# Fitting a minibinder to a transpeptidase-family surface

A tyrosine stands on one of the target's strands, with leucines nearby and charged loops around it. The target is a murein L,D-transpeptidase catalytic domain family protein from Sphingorhabdus, and the binder is a helical miniprotein of 93 residues. All structures and binding effects here come from computation, not experiment.

Target sequence: MHKSRIRNHDLIALADFSKPSRDPRFYIVDLRNGSSAHYLVAHGKGSDPSHSGWVQNFSNVHGSEATSAGSYLVSDTYIGQYGESRRLIGLDPQNDQAEARAIVIHPAWYVNQSLIHDQGKIGRSQGCFAFAKNDINVILERVAPGCLLYADKV

Starting binder: DYREEAERLLKVFRKGMGGRSEYSEALLFDLLLNFFAAYPEETKEAFLEALRESRGDLRKLFDLMKKRMPPEFKLVLKALEKLVDEFEREARR

The predicted pose of the binder on its target:
């Protein structure tokens, strides 16, 4: 029997960075029936230096503060400066520095509808996948260790 | 019907692969069958045609699906292809 590091085959998470930050562009897809749930997600400052609300580039470089595209293995949880956070392991050459860069799933005060109403966009992270405080518990519950997270601009 | 035809084409596809990575491929193909069952007939037909035409070549299967299916499937198809790549990588150990 072959065993993958990606042990969860019922669900995948997708970050669609072809869409602006004001759109619910993070998808949790149930592979058994095709249904999906959609959430806001912030991208890194280095991916959007002008704060246009659109990802303009990806980077795997330390200190870039950019989001990295590619596939991630969802790993374990820890309590960080933002609260409960989920570690990510980059599985592709273009994101293989994710652990060294401490790229994680975490909650953030700057992800919410009020900012979208006032500014047409949400805030930016330092490269992490940041979610609304009201959404983070569902994200962490469903996008559990062993799940695939795939981020791209298609 | 879709499920009957998909199961038949997957059997043919697996034979074309030469029996490599049997368990991981069976899981993936059940996943693909069930995933597309929820979608309109046009999408189901594109999946079935890609199975037929790819003749056991997983890379070609995904290339055909990405080319022929509506653009909104491109992201999920790239993700599923990565899942297959992880199964194939583990199978070589």
């Amino acid at each position: 029997m072959h065993k993958s590091r990606i042990r969860n085959h019922d669900l995948i998470a997708l970050a669609d960075f072809s869409k602006p930050s004001r759109d619910p562009r993070f998808y949790i897809v149930d592979l058994r029936n095709g249904s999906s749930a959609h959430y806001l997600v912030a991208h890194g400052k280095g991916s959007d230096p002008s704060h246009s609300g659109w990802v303009q580039n990806f980077s795997n470089v330390h200190g870039s503060e950019a989001t990295s595209a590619g596939s991630y293995l969802v790993s374990d949880t820890y309590i960080g400066q933002y609260g409960e956070s989920r570690r990510l392991i980059g599985l592709d050459p273009q994101n293989d520095q994710a652990e060294a860069r401490a790229i994680v799933i975490h909650p953030a005060w700057y992800v919410n509808q009020s900012l979208i109403h006032d500014q047409g966009k949400i805030g930016r992270s330092q490269g992490c996948f940041a979610f609304a405080k009201n959404d983070i518990n569902v994200i962490l519950e469903r996008v559990a260790p062993g799940c695939l997270l795939y981020a791209d601009k298609v | 019907d879709y499920r009957e035809e998909a199961e038949r084409l997957l059997k043919v596809f697996r034979k074309g692969m030469g029996g490599r990575s049997e368990y991981s491929e069976a899981l993936l193909f059940d996943l693909l069958l069930n995933f597309f069952a929820a979608y309109p007939e046009e999408t189901k037909e594109a999946f079935l045609e890609a199975l037929r035409e790819s003749r056991g070549d997983l890379r070609k299967l995904f290339d055909l699906m990405k080319k022929r299916m509506p653009p909104e499937f491109k992201l999920v198809l790239k993700a599923l292809e990565k899942l297959v790549d992880e199964f194939e990588r583990e199978a070589r150990r």

The binder's helix 5 crosses that tyrosine, target Y150, while helix 2 lies near target H9 and L31. Each candidate mutates the template, meaning the best binder so far, and is compared with it.

## 1. S21->N/A79->I/E86->W

Binder S21 is a loop residue without a steady partner. On helix 5, A79 touches target Y150, and E86 pairs with target R5 beside I6. Swapped into the template, these mutations severely impair predicted binding. No reliable pose emerges, so the cause is unclear, and the template stays.

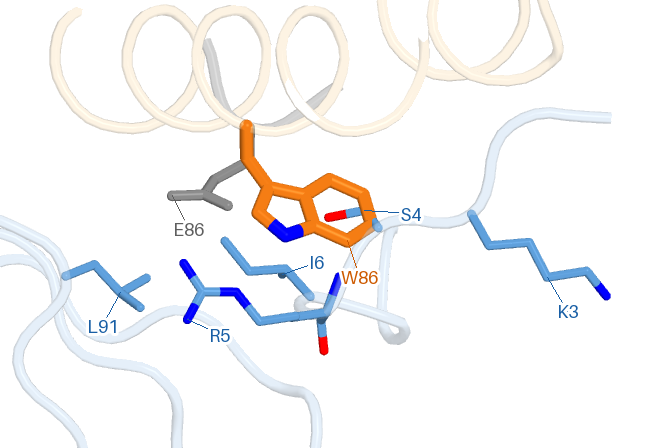
E86->W on the template's pose near target R5, I6 and L91, with the old side chain gray, the new one orange and target residues blue. In every panel, a dashed line is a polar contact in that particular model; a bond that most other predictions lack is treated as absent in the text.

## 2. L75->I/E86->H/E90->Q

On helix 5, binder L75 rests against target L14, D16, Y150, D152 and V154, E86 pairs with target R5, and E90 touches target K3 and S4. For this candidate, predicted binding is steady. I75 keeps most of its neighbors, H86 gives up the salt bridge and meets target L91, and Q90 hydrogen-bonds to target R5 and I6. Gains may offset losses, and nothing is carried forward.

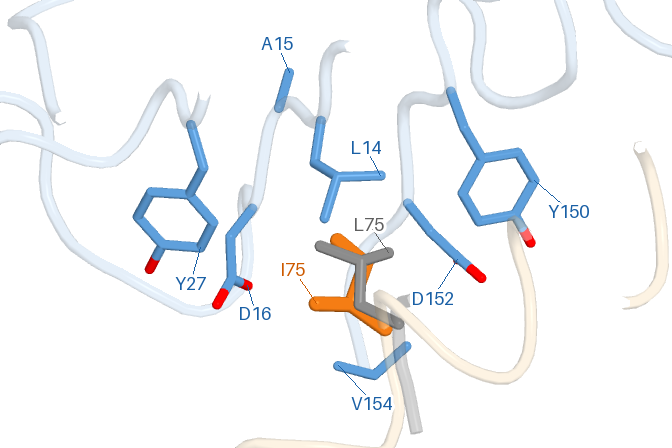
L75->I among target L14, D16, Y150 and V154.

## 3. L75->V

Binder L75, in the patch around target L14 and Y150, now changes alone. Following L75->V, the complex shows greatly impaired binding in the model. Valine keeps most contacts but is a carbon shorter and probably fills the space poorly. Elsewhere, binder Y39 loses its hydrogen bond to target G34, and E86 its salt bridge. Leucine stays.

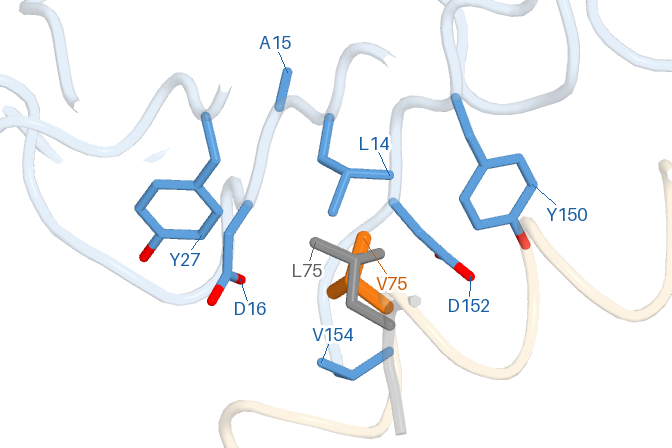
L75->V beside target L14, Y150 and D152.

## 4. L75->I

The same binder leucine, against target L14 and Y150, becomes its isomer. Swapped into the template, L75->I leaves predicted binding essentially unaltered. Isoleucine reaches all the same neighbors. It branches like valine but is as large as leucine, suggesting that volume matters more here than branching. The template stays.

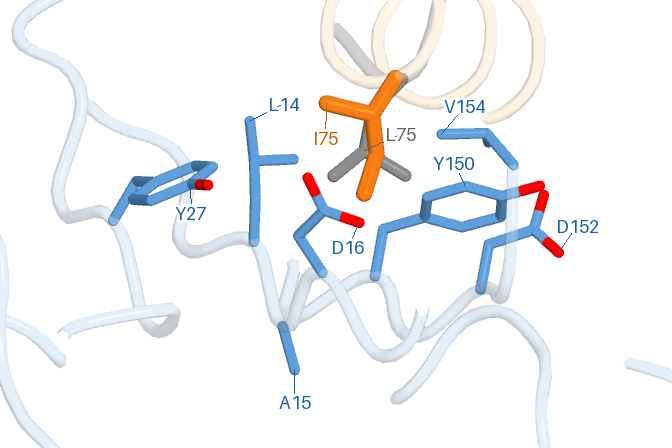
L75->I with target L14, D16, Y150, D152 and V154.

## 5. L83->M

Binder L83, on helix 5, leans against target I6. For L83->M, computed binding is about level. Flexible methionine retains I6 and also reaches target L148, apparently an even exchange of nonpolar side chains. It is not adopted.

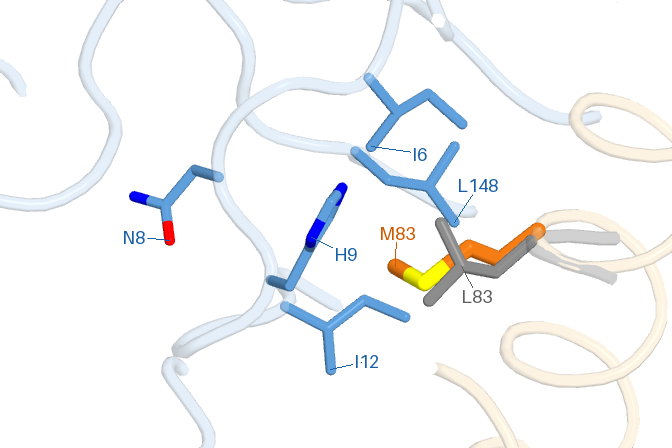
L83->M near target I6 and L148.

## 6. L75->Y/A79->W/E86->S

Binder L75 and A79 both touch target Y150, and E86 pairs with target R5. Following these mutations, predicted binding is heavily impaired. The binder adopts a different pose: W79 occupies the former patch of L75, Y75 hydrogen-bonds to target D16, and S86 to target D92. The large rings probably cannot fit the original arrangement, and the template stays.

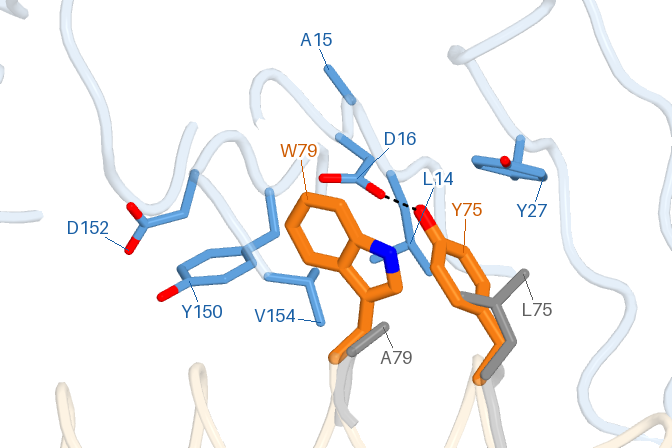
L75->Y/A79->W near target L14, D16 and Y150, with the old binder laid onto the new pose.

## 7. F35->M/K82->H/E90->M

Binder F35, on helix 2, covers target L31 and G34. K82, on helix 5, touches target S71 and pairs with D92, while E90 meets target K3 and S4. Swapped in, the set sharply weakens predicted binding. H82 hydrogen-bonds to target S71 and Y150, and M90 touches target R5, but M35 only grazes target L31. Lost aromatic packing and the vanished salt bridges of binder K82 and E86 may contribute. The set is dropped.

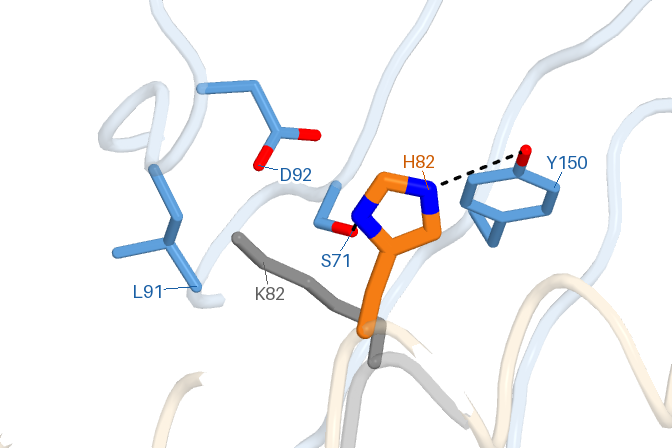
K82->H among target S71, D92 and Y150.

## 8. L75->H/L83->W/A91->Y

Binder L75 sits against target L14 and Y150, L83 meets target I6, and A91, late in helix 5, brushes target H2. For this candidate, predicted binding is far lower. The model cannot place the binder reliably, so polarity at position 75 and added bulk are only suspects. The template stays.

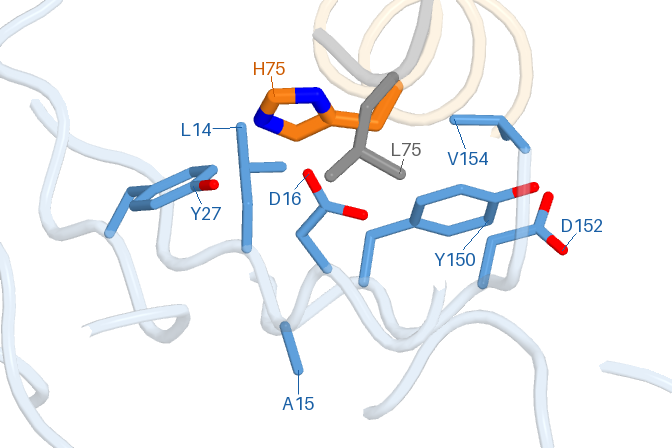
L75->H on the template's pose, near target L14, D16 and Y150.

## 9. F35->Y/A79->V/E86->T

Binder F35 covers target L31 and G34, A79 meets target Y150, and E86 pairs with target R5. Following these mutations, modelled binding is badly impaired. The pose shifts: Y35 keeps only target L31, V79 adds target I12 and L14, and T86 hydrogen-bonds to target S71. Binder L75 loses target D16 and Y150, perhaps displaced by the larger residue a turn away. None is kept.

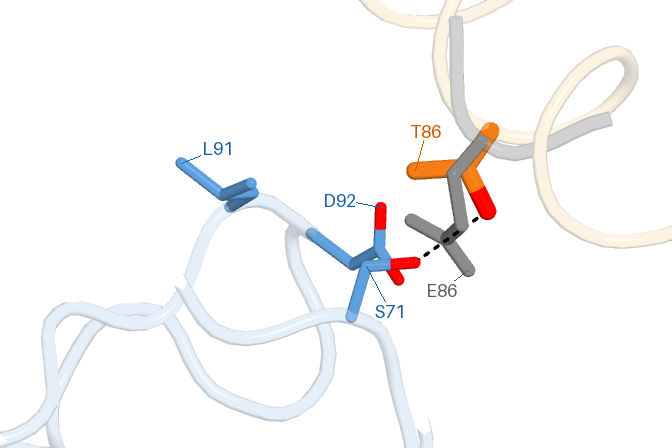
E86->T near target S71, L91 and D92, with the old binder laid onto the new pose.

## 10. L75->I/K82->A/E86->H

Binder L75 lies against target L14 and Y150, while K82 and E86 form salt bridges with target D92 and R5, respectively. Swapped into the template, these mutations boost predicted binding, and the candidate becomes the new template.

I75 holds most of its patch, A82 settles against target Y150, and H86 hydrogen-bonds to the backbone of target L91. The pose shifts, bringing binder Y23 and L27 to target I6 and drawing helix 2 off target G34. Exposed salt bridges are often worth little, and trimming the lysine may permit a closer fit. Candidate 2 hints at this, having I75 and H86 without a gain, but it also changes position 90, so K82->A is never isolated.

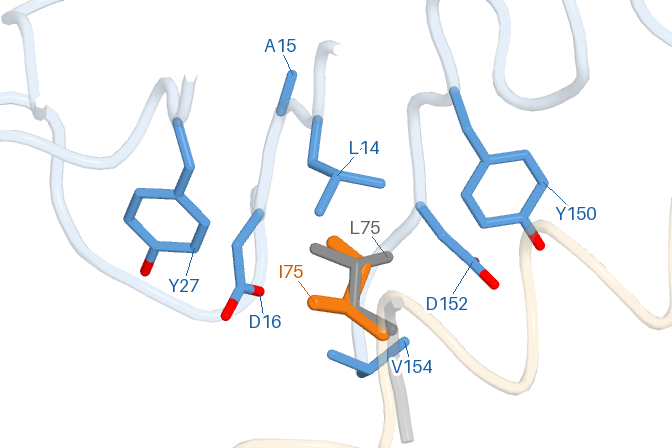
L75->I against target L14, D16, Y150 and V154.

## 11. L31->F

Binder L31, on helix 2, now sits against target H9 and I12. For L31->F, predicted binding is lower. The ring reaches target L31 and L148 but leaves I12, and binder N34 loses its hydrogen bond to the target H9 backbone. Extra bulk probably disturbs the local fit, so leucine stays.

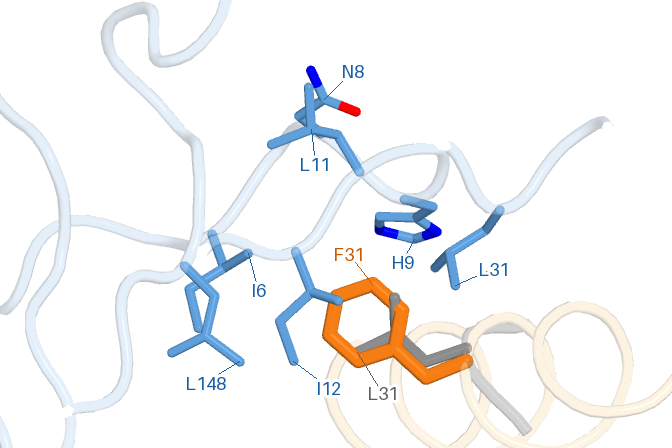
Binder L31->F among target H9, I12, L31 and L148.

## 12. Y23->F/L80->I/R89->Y

Binder Y23, on helix 2, touches target R5 and hydrogen-bonds to the I6 backbone. On helix 5, L80 skims target I12, while R89 bonds to target L91 and D92. Following these mutations, computed binding drops steeply. The pose shifts, I80 remains marginal, and neither F23 nor Y89 holds a steady contact. Losing the hydroxyl and the positive charge plausibly releases polar anchors. The template stays.

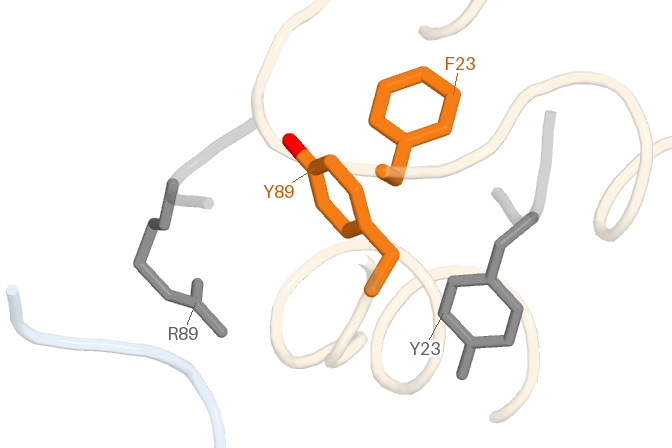
R89->Y and Y23->F, with the old binder laid onto the new pose and no target residue close enough to draw.

## 13. F35->W/I75->K/L80->I

Binder F35 rests on target L31, I75 on the patch around target L14, and L80 lightly on target I12. Swapped in, the set strongly impairs predicted binding. In a shifted pose, K75 pairs with target D16 but abandons L14 and Y150, I80 meets target I12, and W35 hardly reaches target L31. The salt bridge seems a poor substitute for nonpolar packing. None is kept.

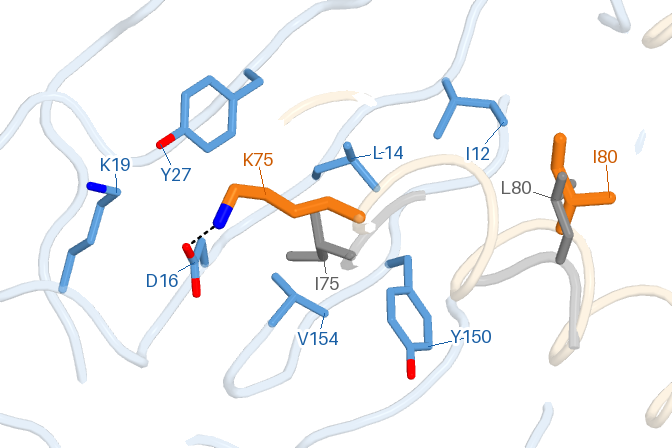
I75->K/L80->I near target I12, L14, D16 and Y27.

## 14. Y2->W

Binder Y2, on helix 1, has no steady contact with the target. For Y2->W, predicted binding is higher, and this becomes the template. Tryptophan has no steady target partner either, and binder K74 loses touch with target V154. The contacts do not explain the gain, though an effect on the binder's own fold is possible.

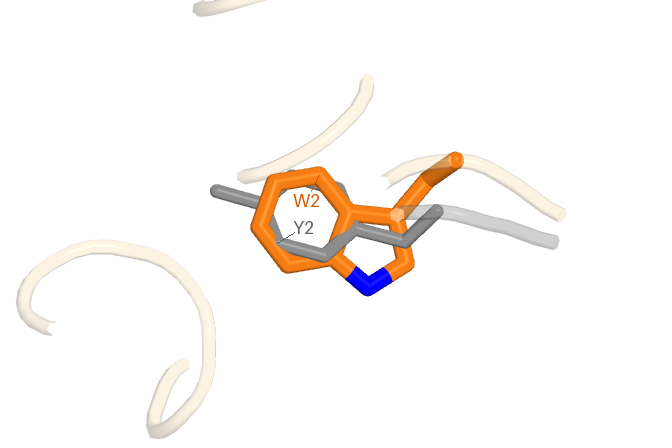
Y2->W, with no target residue close enough to draw.

## 15. F35->E/I75->L/A79->V

Binder F35 covers target L31, while I75 and A79 share target Y150. Following these mutations, the modelled complex shows much poorer binding. The pose is different, with L75 at target Y27 and V29, V79 at target L14, and E35 scarcely touching. Leucine served at position 75 earlier, so the charge at 35 and the bulk at 79 are likelier causes. The template stays.

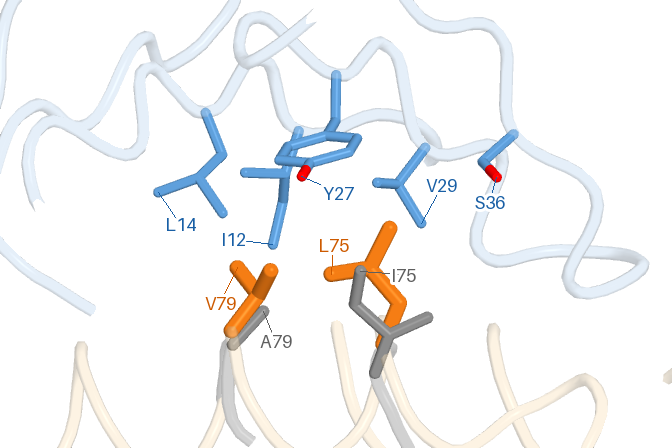
I75->L/A79->V near target L14, Y27 and V29, with the old binder laid onto the new pose.

## 16. L27->I/D85->R/E90->Q

Binder L27, on helix 2, spans target I6 and H9, while D85 and E90 lack steady partners. Swapped in, these mutations greatly reduce predicted binding. I27 loses target I6, R85 finds no partner, and Q90 hydrogen-bonds to the target I6 backbone. Leucine's shape may matter here, although the charge changes could also contribute. None is kept.

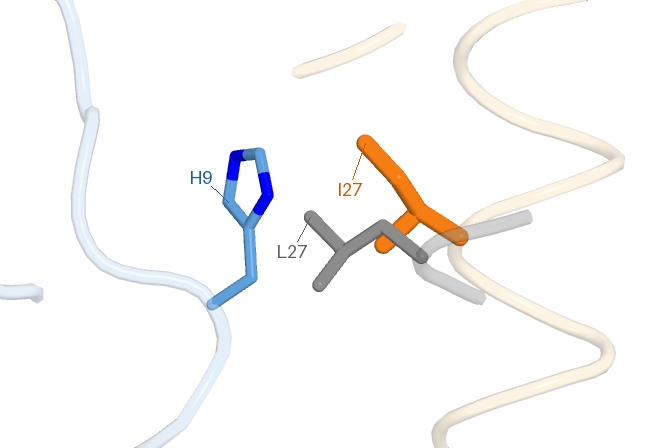
L27->I beside target H9, with the old binder laid onto the new pose.

## 17. A46->I/A79->G/E90->Q

Binder A79 touches target Y150, whereas A46, on helix 3, and E90 make no steady target contact. For this candidate, predicted binding is much lower. The pose shifts, I46 stays off the interface, and G79 only brushes its neighbors. Q90 meets target R5 and I6, while binder Y23 loses both. Glycine may weaken both the packing and the helix. The template stays.

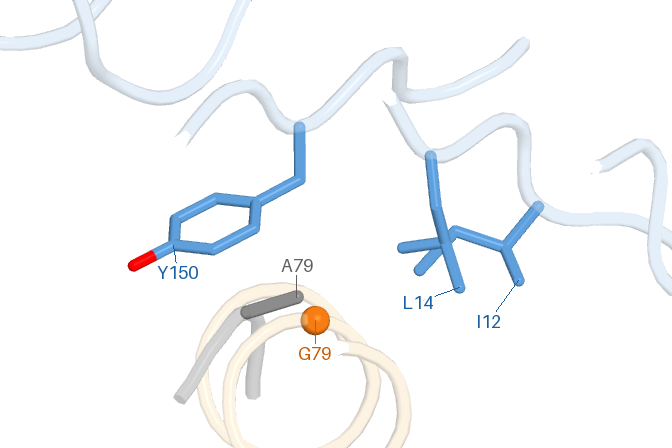
A79->G near target I12, L14 and Y150.

## What the predictions favor

The best design is candidate 14, carrying Y2->W/L75->I/K82->A/E86->H. Its interface is modelled confidently, and its predicted binding is far better than the starting binder's.

Final binder: DWREEAERLLKVFRKGMGGRSEYSEALLFDLLLNFFAAYPEETKEAFLEALRESRGDLRKLFDLMKKRMPPEFKIVLKALEALVDHFEREARR

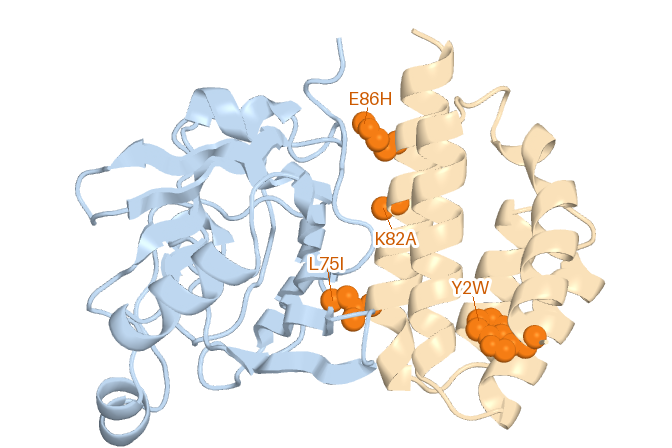
The final complex, with the target pale blue, the binder pale orange and side chains that differ from the start as orange spheres.

Around target L14 and Y150, the predictions favor isoleucine or leucine at binder position 75 and small alanines at 79 and 82. Polar residues border this patch: binder K78 pairs with target D152, H86 and R89 bond to the target L91 backbone, and R89 pairs with target D92.

On helix 2, the favored design uses Y23 to bond to the target I6 backbone, leucines at 27 and 31 against target H9, D30 and N34 for hydrogen bonds to that histidine, and F35 over target L31. Away from the interface, binder W2 helps for reasons unknown.

The clearest things to avoid in the binder are valine at 75 and phenylalanine at 31, each predicted to weaken binding on its own. Rings or charge at 75, and any replacement tried for A79 or F35, also accompany large predicted losses, though always alongside other mutations.